Student: How does the starting design sit on its target, the heme utilization protein HutX?

Target: MMEKSLQEFLHSEPDCILEHVARHYQTTLLEVVRQLPGSKMIAGTHFDEVWQEVTTWGRVLLLIHTEDVILECSIALPPGFYSHGYFNLQGKEQVSGHIKAGHCCNIAFIERKFMAMDAATILFFNAAGSAMLKIFVARDDRHQLIPQQLAAFRALRQTLAQ

Starting minibinder: MEALKIVLARLLPDPAGRRLARRMIKAIEDEDEEEEERLLKKIYKKSKPAYYAVMYYLEYGYMPGR

Modelled complex:
């Protein structure tokens, strides 16, 4: 039986769950996102520039989605500084932590539907092609993407994905 | 479960869709995998977003907050 290619599947199933697609096609989330229509990819060396920009957006949704945990944090992204090989988050009581930002090999910007709602996402990928973390443009009380954040997301994408 | 019902009500708003959503919820609650599979095929034909919402719930046991 001939099965659809990854690219064909992504075109025909715009509402699909990307992690399920990666598992089904025995590939990485990075490869799935790379073939996702309209995705924009930049080098992970832009980590600081992207992170610093997002700290100005106010409340966003930070997502950690690994094999072991899905953690969603509705927060203003804290700034960070480098020390001892980590990008150290200088959050107050909401969030703090340490990121090996040097492990980030690729950053992607995607816009797609999510359960029939618009979604705009920044994904940070490690060398294994797994998402280290994701940032979602936040929604207002009517569950619509906050227009100022969406505009900033698109401007950032346009600036960096030249 | 309540979050899934809300999502399905939004994605399957017509009378036929509401009936499919109710049967899908019952099949999940009853752990009736055969009925789940049968209903998923019908939901897929009617609303792909609804199909993937159910698939998300079946994988993770909750609906995302995003």
């Amino acid at each position: 039986m001939m099965e659809k290619s990854l690219q064909e599947f992504l075109h025909s199933e715009p509402d699909c769950i990307l992690e399920h697609v990666a598992r089904h096609y025995q590939t990485t989330l990075l490869e799935v996102v790379r073939q996702l229509p309209g995705s924009k990819m930049i080098a992970g060396t832009h980590f600081d520039e992207v992170w610093q920009e997002v700290t100005t957006w106010g409340r966003v949704l930070l997502l950690i989605h690994t094999e072991d945990v899905i953690l969603e944090c509705s927060i203003a992204l804290p700034p960070g500084f480098y020390s001892h090989g980590y990008f150290n988050l200088q959050g107050k009581e909401q969030v703090s932590g340490h990121i090996k930002a040097g492990h980030c090999c690729n950053i992607a910007f995607i816009e797609r539907k999510f359960m029939a709602m618009d979604a705009a996402t920044i994904l940070f990928f490690n060398a294994a092609g797994s998402a280290m973390l994701k940032i979602f443009v936040a929604r207002d009380d009517r569950h619509q993407l906050i227009p100022q954040q969406l505009a900033a997301f698109r401007a950032l994408r346009q600036t960096l994905a030249q | 479960m309540e979050a899934l019902k809300i999502v399905l009500a939004r994605l399957l708003p017509d009378p036929a869709g509401r009936r499919l959503a109710r049967r899908m919820i019952k099949a999940i609650e009853d752990e009736d995998e055969e009925e789940e599979e049968r209903l998923l095929k019908k939901i897929y034909k009617k609303s792909k977003p609804a199909y993937y919402a159910v698939m998300y719930y079946l994988e993770y046991g909750y609906m995302p907050g995003r």

Tutor: The binder's fourth helix lies across the target's Glu13 to Ile17 loop and Met115. Its first helix also meets Met115, and its tail reaches the strands carrying Glu72 and Phe114. All structures and outcomes here are computed, and none has been measured.

Student: What does K48R/R66Y do?

Tutor: Predicted affinity rises, making this mutant the reference. Tyr66 gives up arginine's salt bridge to the target's Glu72, keeps Leu61, Phe114 and Phe136, and adds Leu63 and a backbone hydrogen bond to Arg139. A ring plausibly suits that greasy patch, though Arg48 may contribute: it retains lysine's salt bridge to the target's Glu13 and trades Ser12 for Asp15.

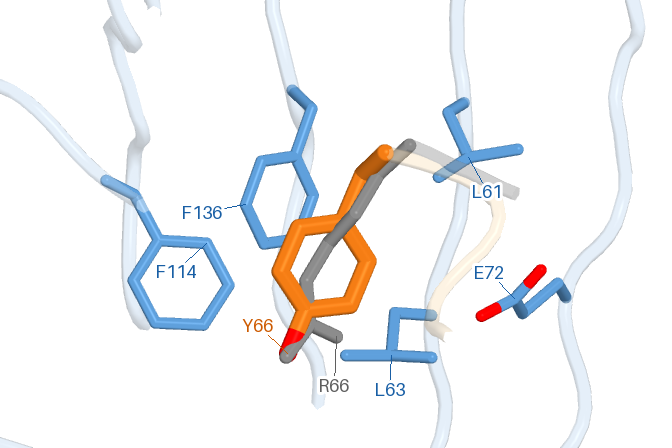
R66Y, old side chain gray and new orange, with the target's Leu61, Leu63, Glu72, Phe114 and Phe136 in blue. Here and below, any dashes link polar atoms that lie close in one sampled model; some don't hold up in repeat predictions, and the text doesn't count them.

Student: And L11Q/Y44F?

Tutor: Predicted affinity falls sharply. Leu11 rested against the target's hydrophobic Met115, whereas polar Gln11 meets Ala116 instead. Phe44 lacks the hydroxyl that bonded to the target's Glu13, and the binder's Arg10 loses its contacts too. Either substitution could be responsible.

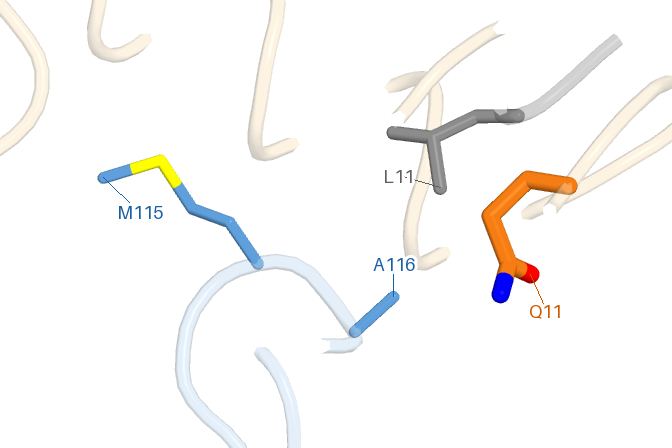
L11Q with the target's Met115 and Ala116.

Student: How does Y60N/G65N fare?

Tutor: It is less likely to bind, by the model. Tyr60 covered the target's His65 and Ile70, but the shorter Asn60 only grazes Ile70. That loss may outweigh Asn65's added hydrogen bond to the target's Glu72.

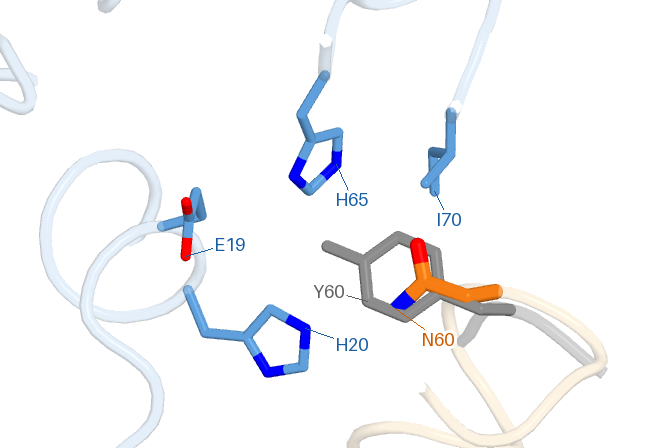
Y60N with the target's Glu19, His20, His65 and Ile70.

Student: What about Y60W/Y66W?

Tutor: Predicted affinity holds about level, so the reference stays. Trp60 keeps the target's His65 and Ile70 and extends to Ile17 and Glu19, while Trp66 leaves the greasy patch for Met117 and His143. A gain and a loss may be cancelling.

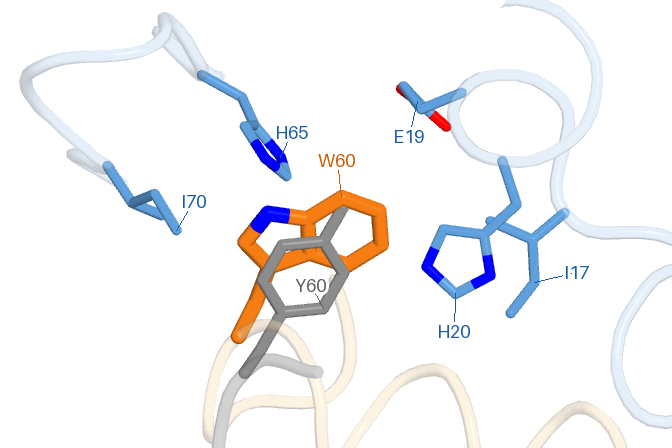
Y60W with the target's Ile17, Glu19, His20, His65 and Ile70.

Student: What happens with Y44H/K46H?

Tutor: The model rates it more likely to bind, and it becomes the reference. His44 preserves tyrosine's hydrogen bond to the target's Glu13, while position 46 has no lasting contact before or after. The binder's Arg48 now bonds to the target's Ser12 backbone and moves its salt bridge from Glu13 to Asp15. That rearrangement may help, but neither substitution can be credited alone.

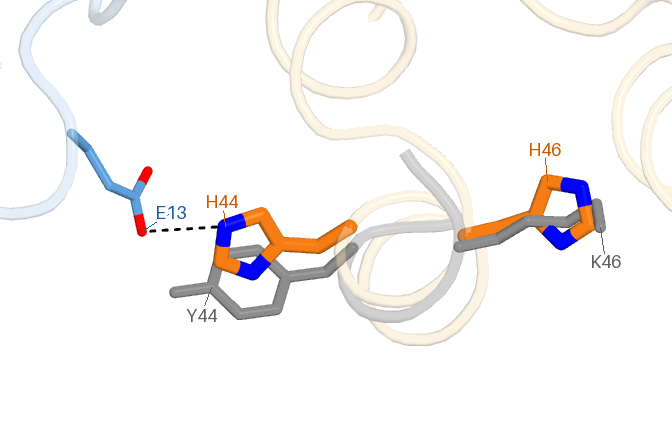
Y44H/K46H with the target's Glu13.

Student: And A53L/G65T?

Tutor: Predicted affinity drops. Leu53 touches the target's Met115 as alanine did, but the binder's Leu11 and Met63 lose it, suggesting crowding. Thr65 replaces glycine's backbone bond to the target's Glu72 with a side-chain one, which could also matter.

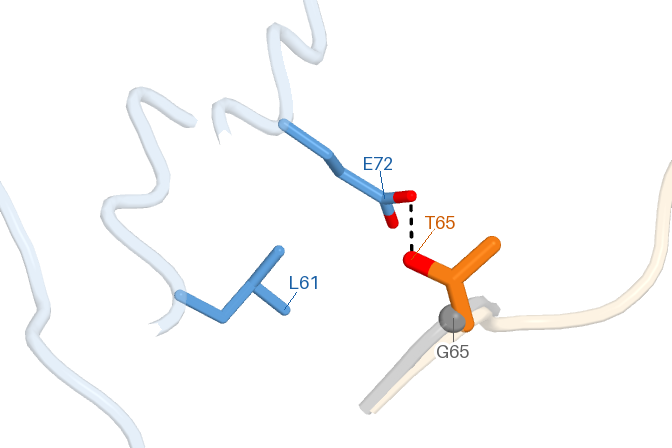
G65T with the target's Leu61 and Glu72.

Student: What comes of H44F/Y52W?

Tutor: The model finds it far less likely to bind. Phe44 touches the target's Glu13 but cannot hydrogen-bond to it, and the binder's Arg48 loses Ser12 and Asp15. Trp52 keeps tyrosine's partners and adds the target's Phe9 and His20, so a broader footprint is no guarantee. Both Phe44 mutants fare badly, hinting that this position needs a hydrogen-bond donor.

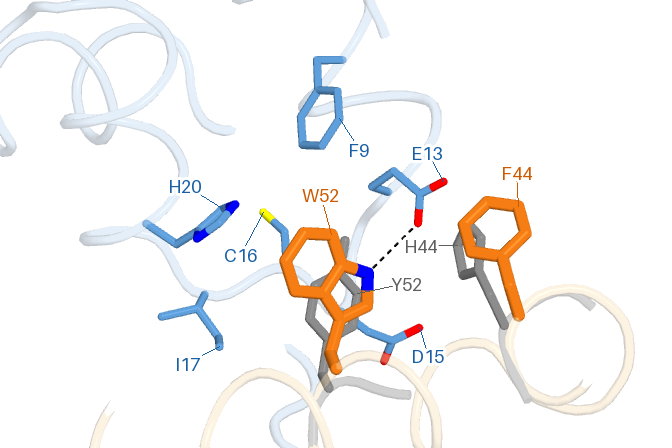
H44F/Y52W with the target's Phe9, Glu13, Asp15, Cys16, Ile17 and His20.

Student: What does G65R do alone?

Tutor: It raises predicted affinity and is carried into the reference. Arg65 retains glycine's backbone hydrogen bond to the target's Glu72 and also lies against that residue. A long, positive side chain plausibly suits this acidic neighbor, although no salt bridge appears.

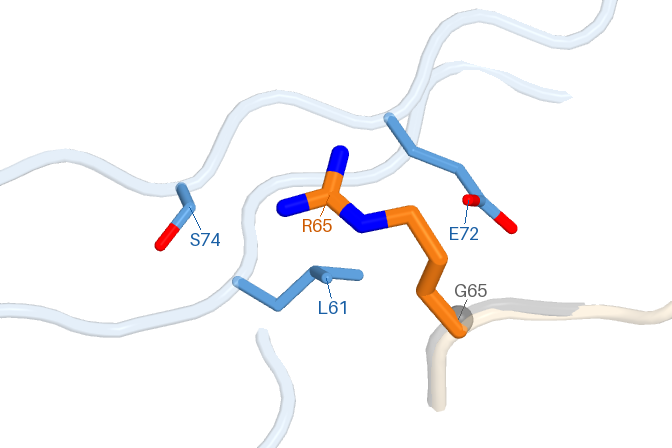
G65R with the target's Leu61, Glu72 and Ser74.

Student: And I6A?

Tutor: Predicted affinity is essentially unchanged, and the reference stands. Neither side chain at this first-helix position steadily touches the target. The binder's Tyr60 loses a hydrogen bond to the target's His65, at no evident cost.

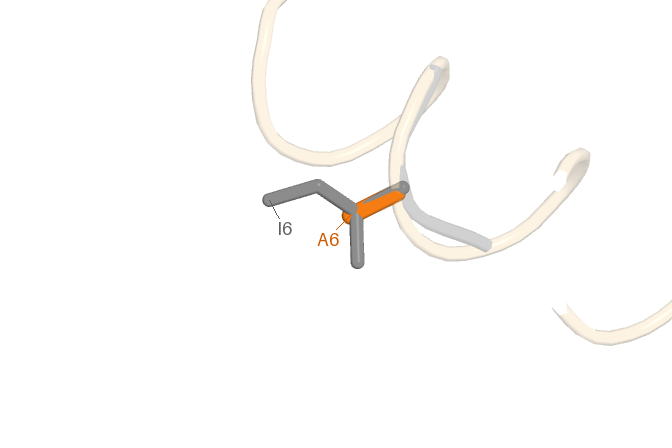
I6A, with no target residue near enough to draw.

Student: How about Y52M/Y66L?

Tutor: Predicted affinity plunges. The model cannot place this binder reliably, so there are no new contacts to interpret. Tyr52 spanned the target's Glu13 to Ile17 loop and Tyr66 covered the patch around Phe136, so removing both rings probably loosens two anchors at once.

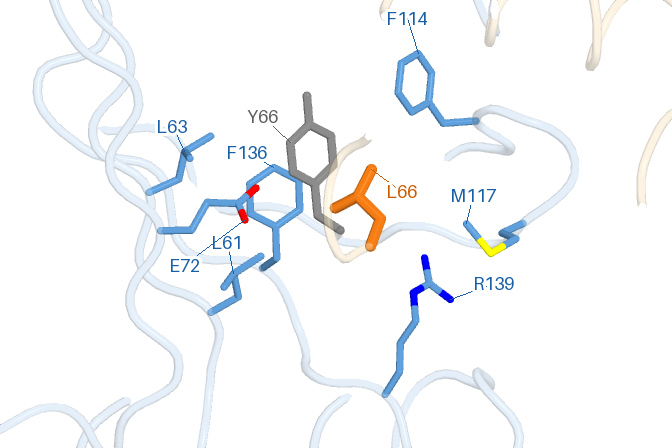
Y66L with the target's Leu61, Leu63, Glu72, Phe114, Met117, Phe136 and Arg139.

Student: What of V7T/I25V?

Tutor: By the model, it is about as likely to bind as the reference, which stays. These positions, in the binder's first and second helices, make no sustained target contact with either set of side chains.

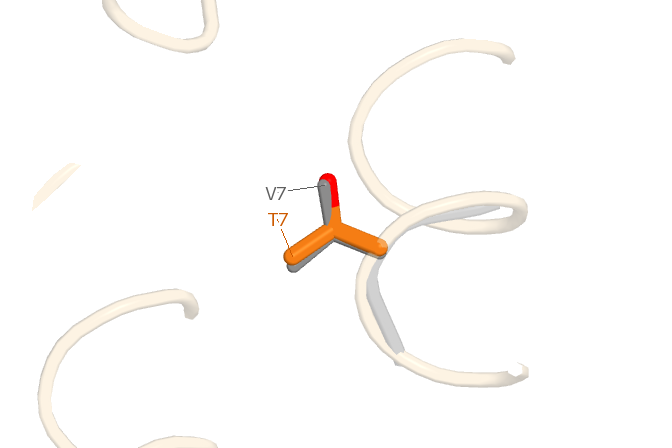
V7T, with no target residue within drawing range.

Student: And R48A/A53I?

Tutor: Here predicted affinity falls steeply. Ala48 merely brushes the target's Asp15, giving up arginine's salt bridge and its bond to Ser12. Ile53 still meets the target's Met115, but the binder's Tyr56 and Met63 no longer do, echoing Leu53. Lost charge pairing and crowding may both contribute.

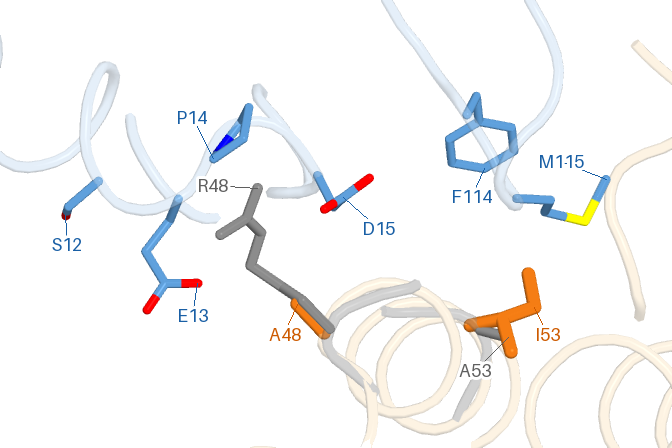
R48A/A53I with the target's Ser12, Glu13, Pro14, Asp15, Phe114 and Met115.

Student: What does R18K/E37D change?

Tutor: Predicted affinity hardly moves, so neither is kept. Both substitutions conserve charge, in the binder's second and third helices, and neither position engages the target before or after.

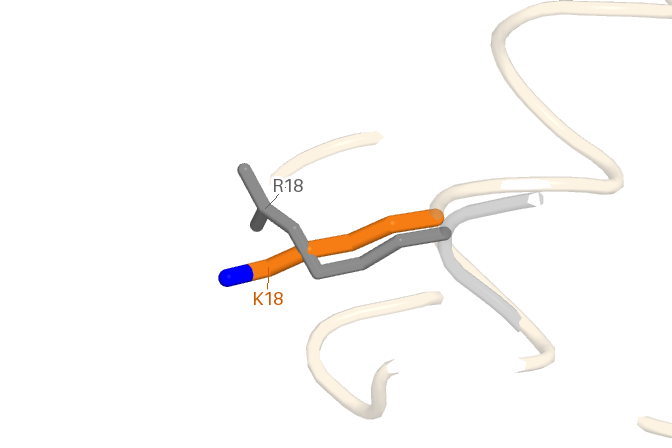
R18K, with no target residue close enough to show.

Student: How does H44N/Y52P do?

Tutor: It is much less likely to bind, by the model. Both original residues hydrogen-bonded to the target's Glu13, and neither replacement does. Asn44 is a donor but may be too short. Pro52 retains only the target's Ile17, and proline may also distort the binder's fourth helix.

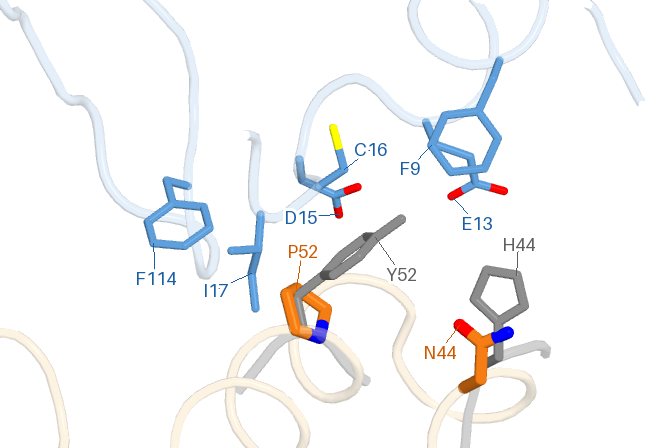
H44N/Y52P with the target's Phe9, Glu13, Asp15, Cys16, Ile17 and Phe114.

Student: And I6A/E35M?

Tutor: Predicted affinity stays about the same, as does the reference. Ala6 again has no steady target contact, and neither glutamate nor methionine makes one at position 35 in the binder's third helix.

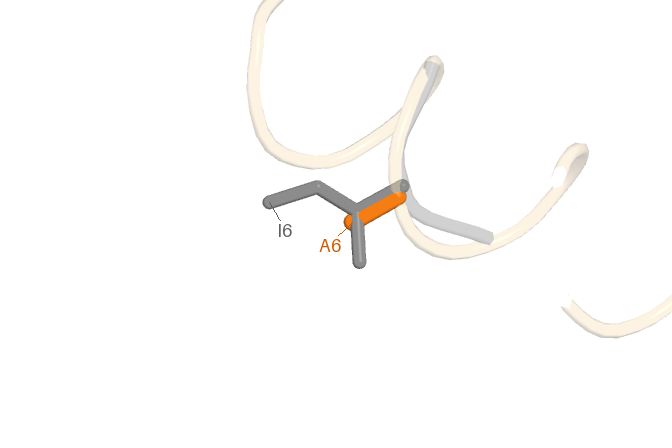
I6A, with no target residue in range to draw.

Student: What about R18K/I25V?

Tutor: The model finds it neither more nor less likely to bind. Both conservative second-helix substitutions remain off the interface, and the reference is retained.

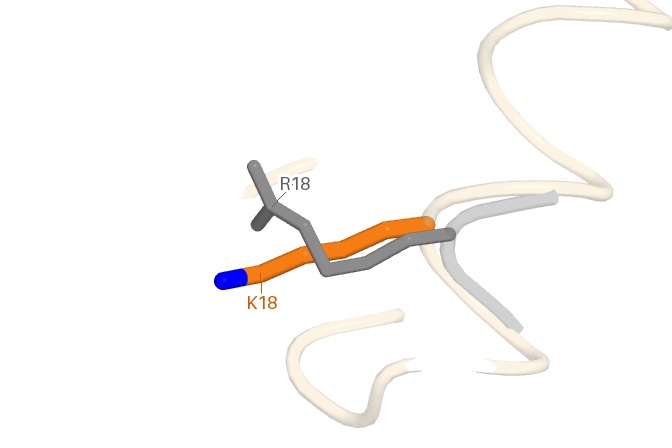
R18K, with no target residue near enough to include.

Student: Which design is best overall?

Tutor: The one carrying Y44H/K46H/K48R/G65R/R66Y. It has a confidently modelled interface and far higher predicted affinity than the start.

Final minibinder: MEALKIVLARLLPDPAGRRLARRMIKAIEDEDEEEEERLLKKIHKHSRPAYYAVMYYLEYGYMPRY

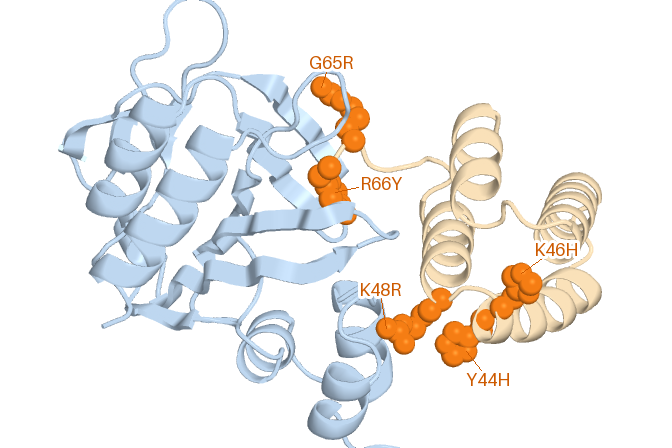
The final complex, target pale blue and binder pale orange, with side chains that differ from the start as orange spheres.

Student: So what does this target want from a binder?

Tutor: The predictions favor hydrogen-bond donors and positive charge facing the target's acidic Glu13 and Asp15, supplied by the binder's His44, Arg48 and Tyr52. Around the target's Met115, they favor a hydrophobic cradle of Leu11, Tyr56 and Met63, with a small Ala53. A ring at binder position 60 suits the target's His65 and Ile70, Arg65 suits its Glu72, and Tyr66 suits its leucine and phenylalanine patch.

They argue against phenylalanine or asparagine at binder position 44, bulk at 53, a polar residue at 11, shortening 48 or 60, and replacing Tyr52. Those warnings all come from paired substitutions, so individual blame remains uncertain.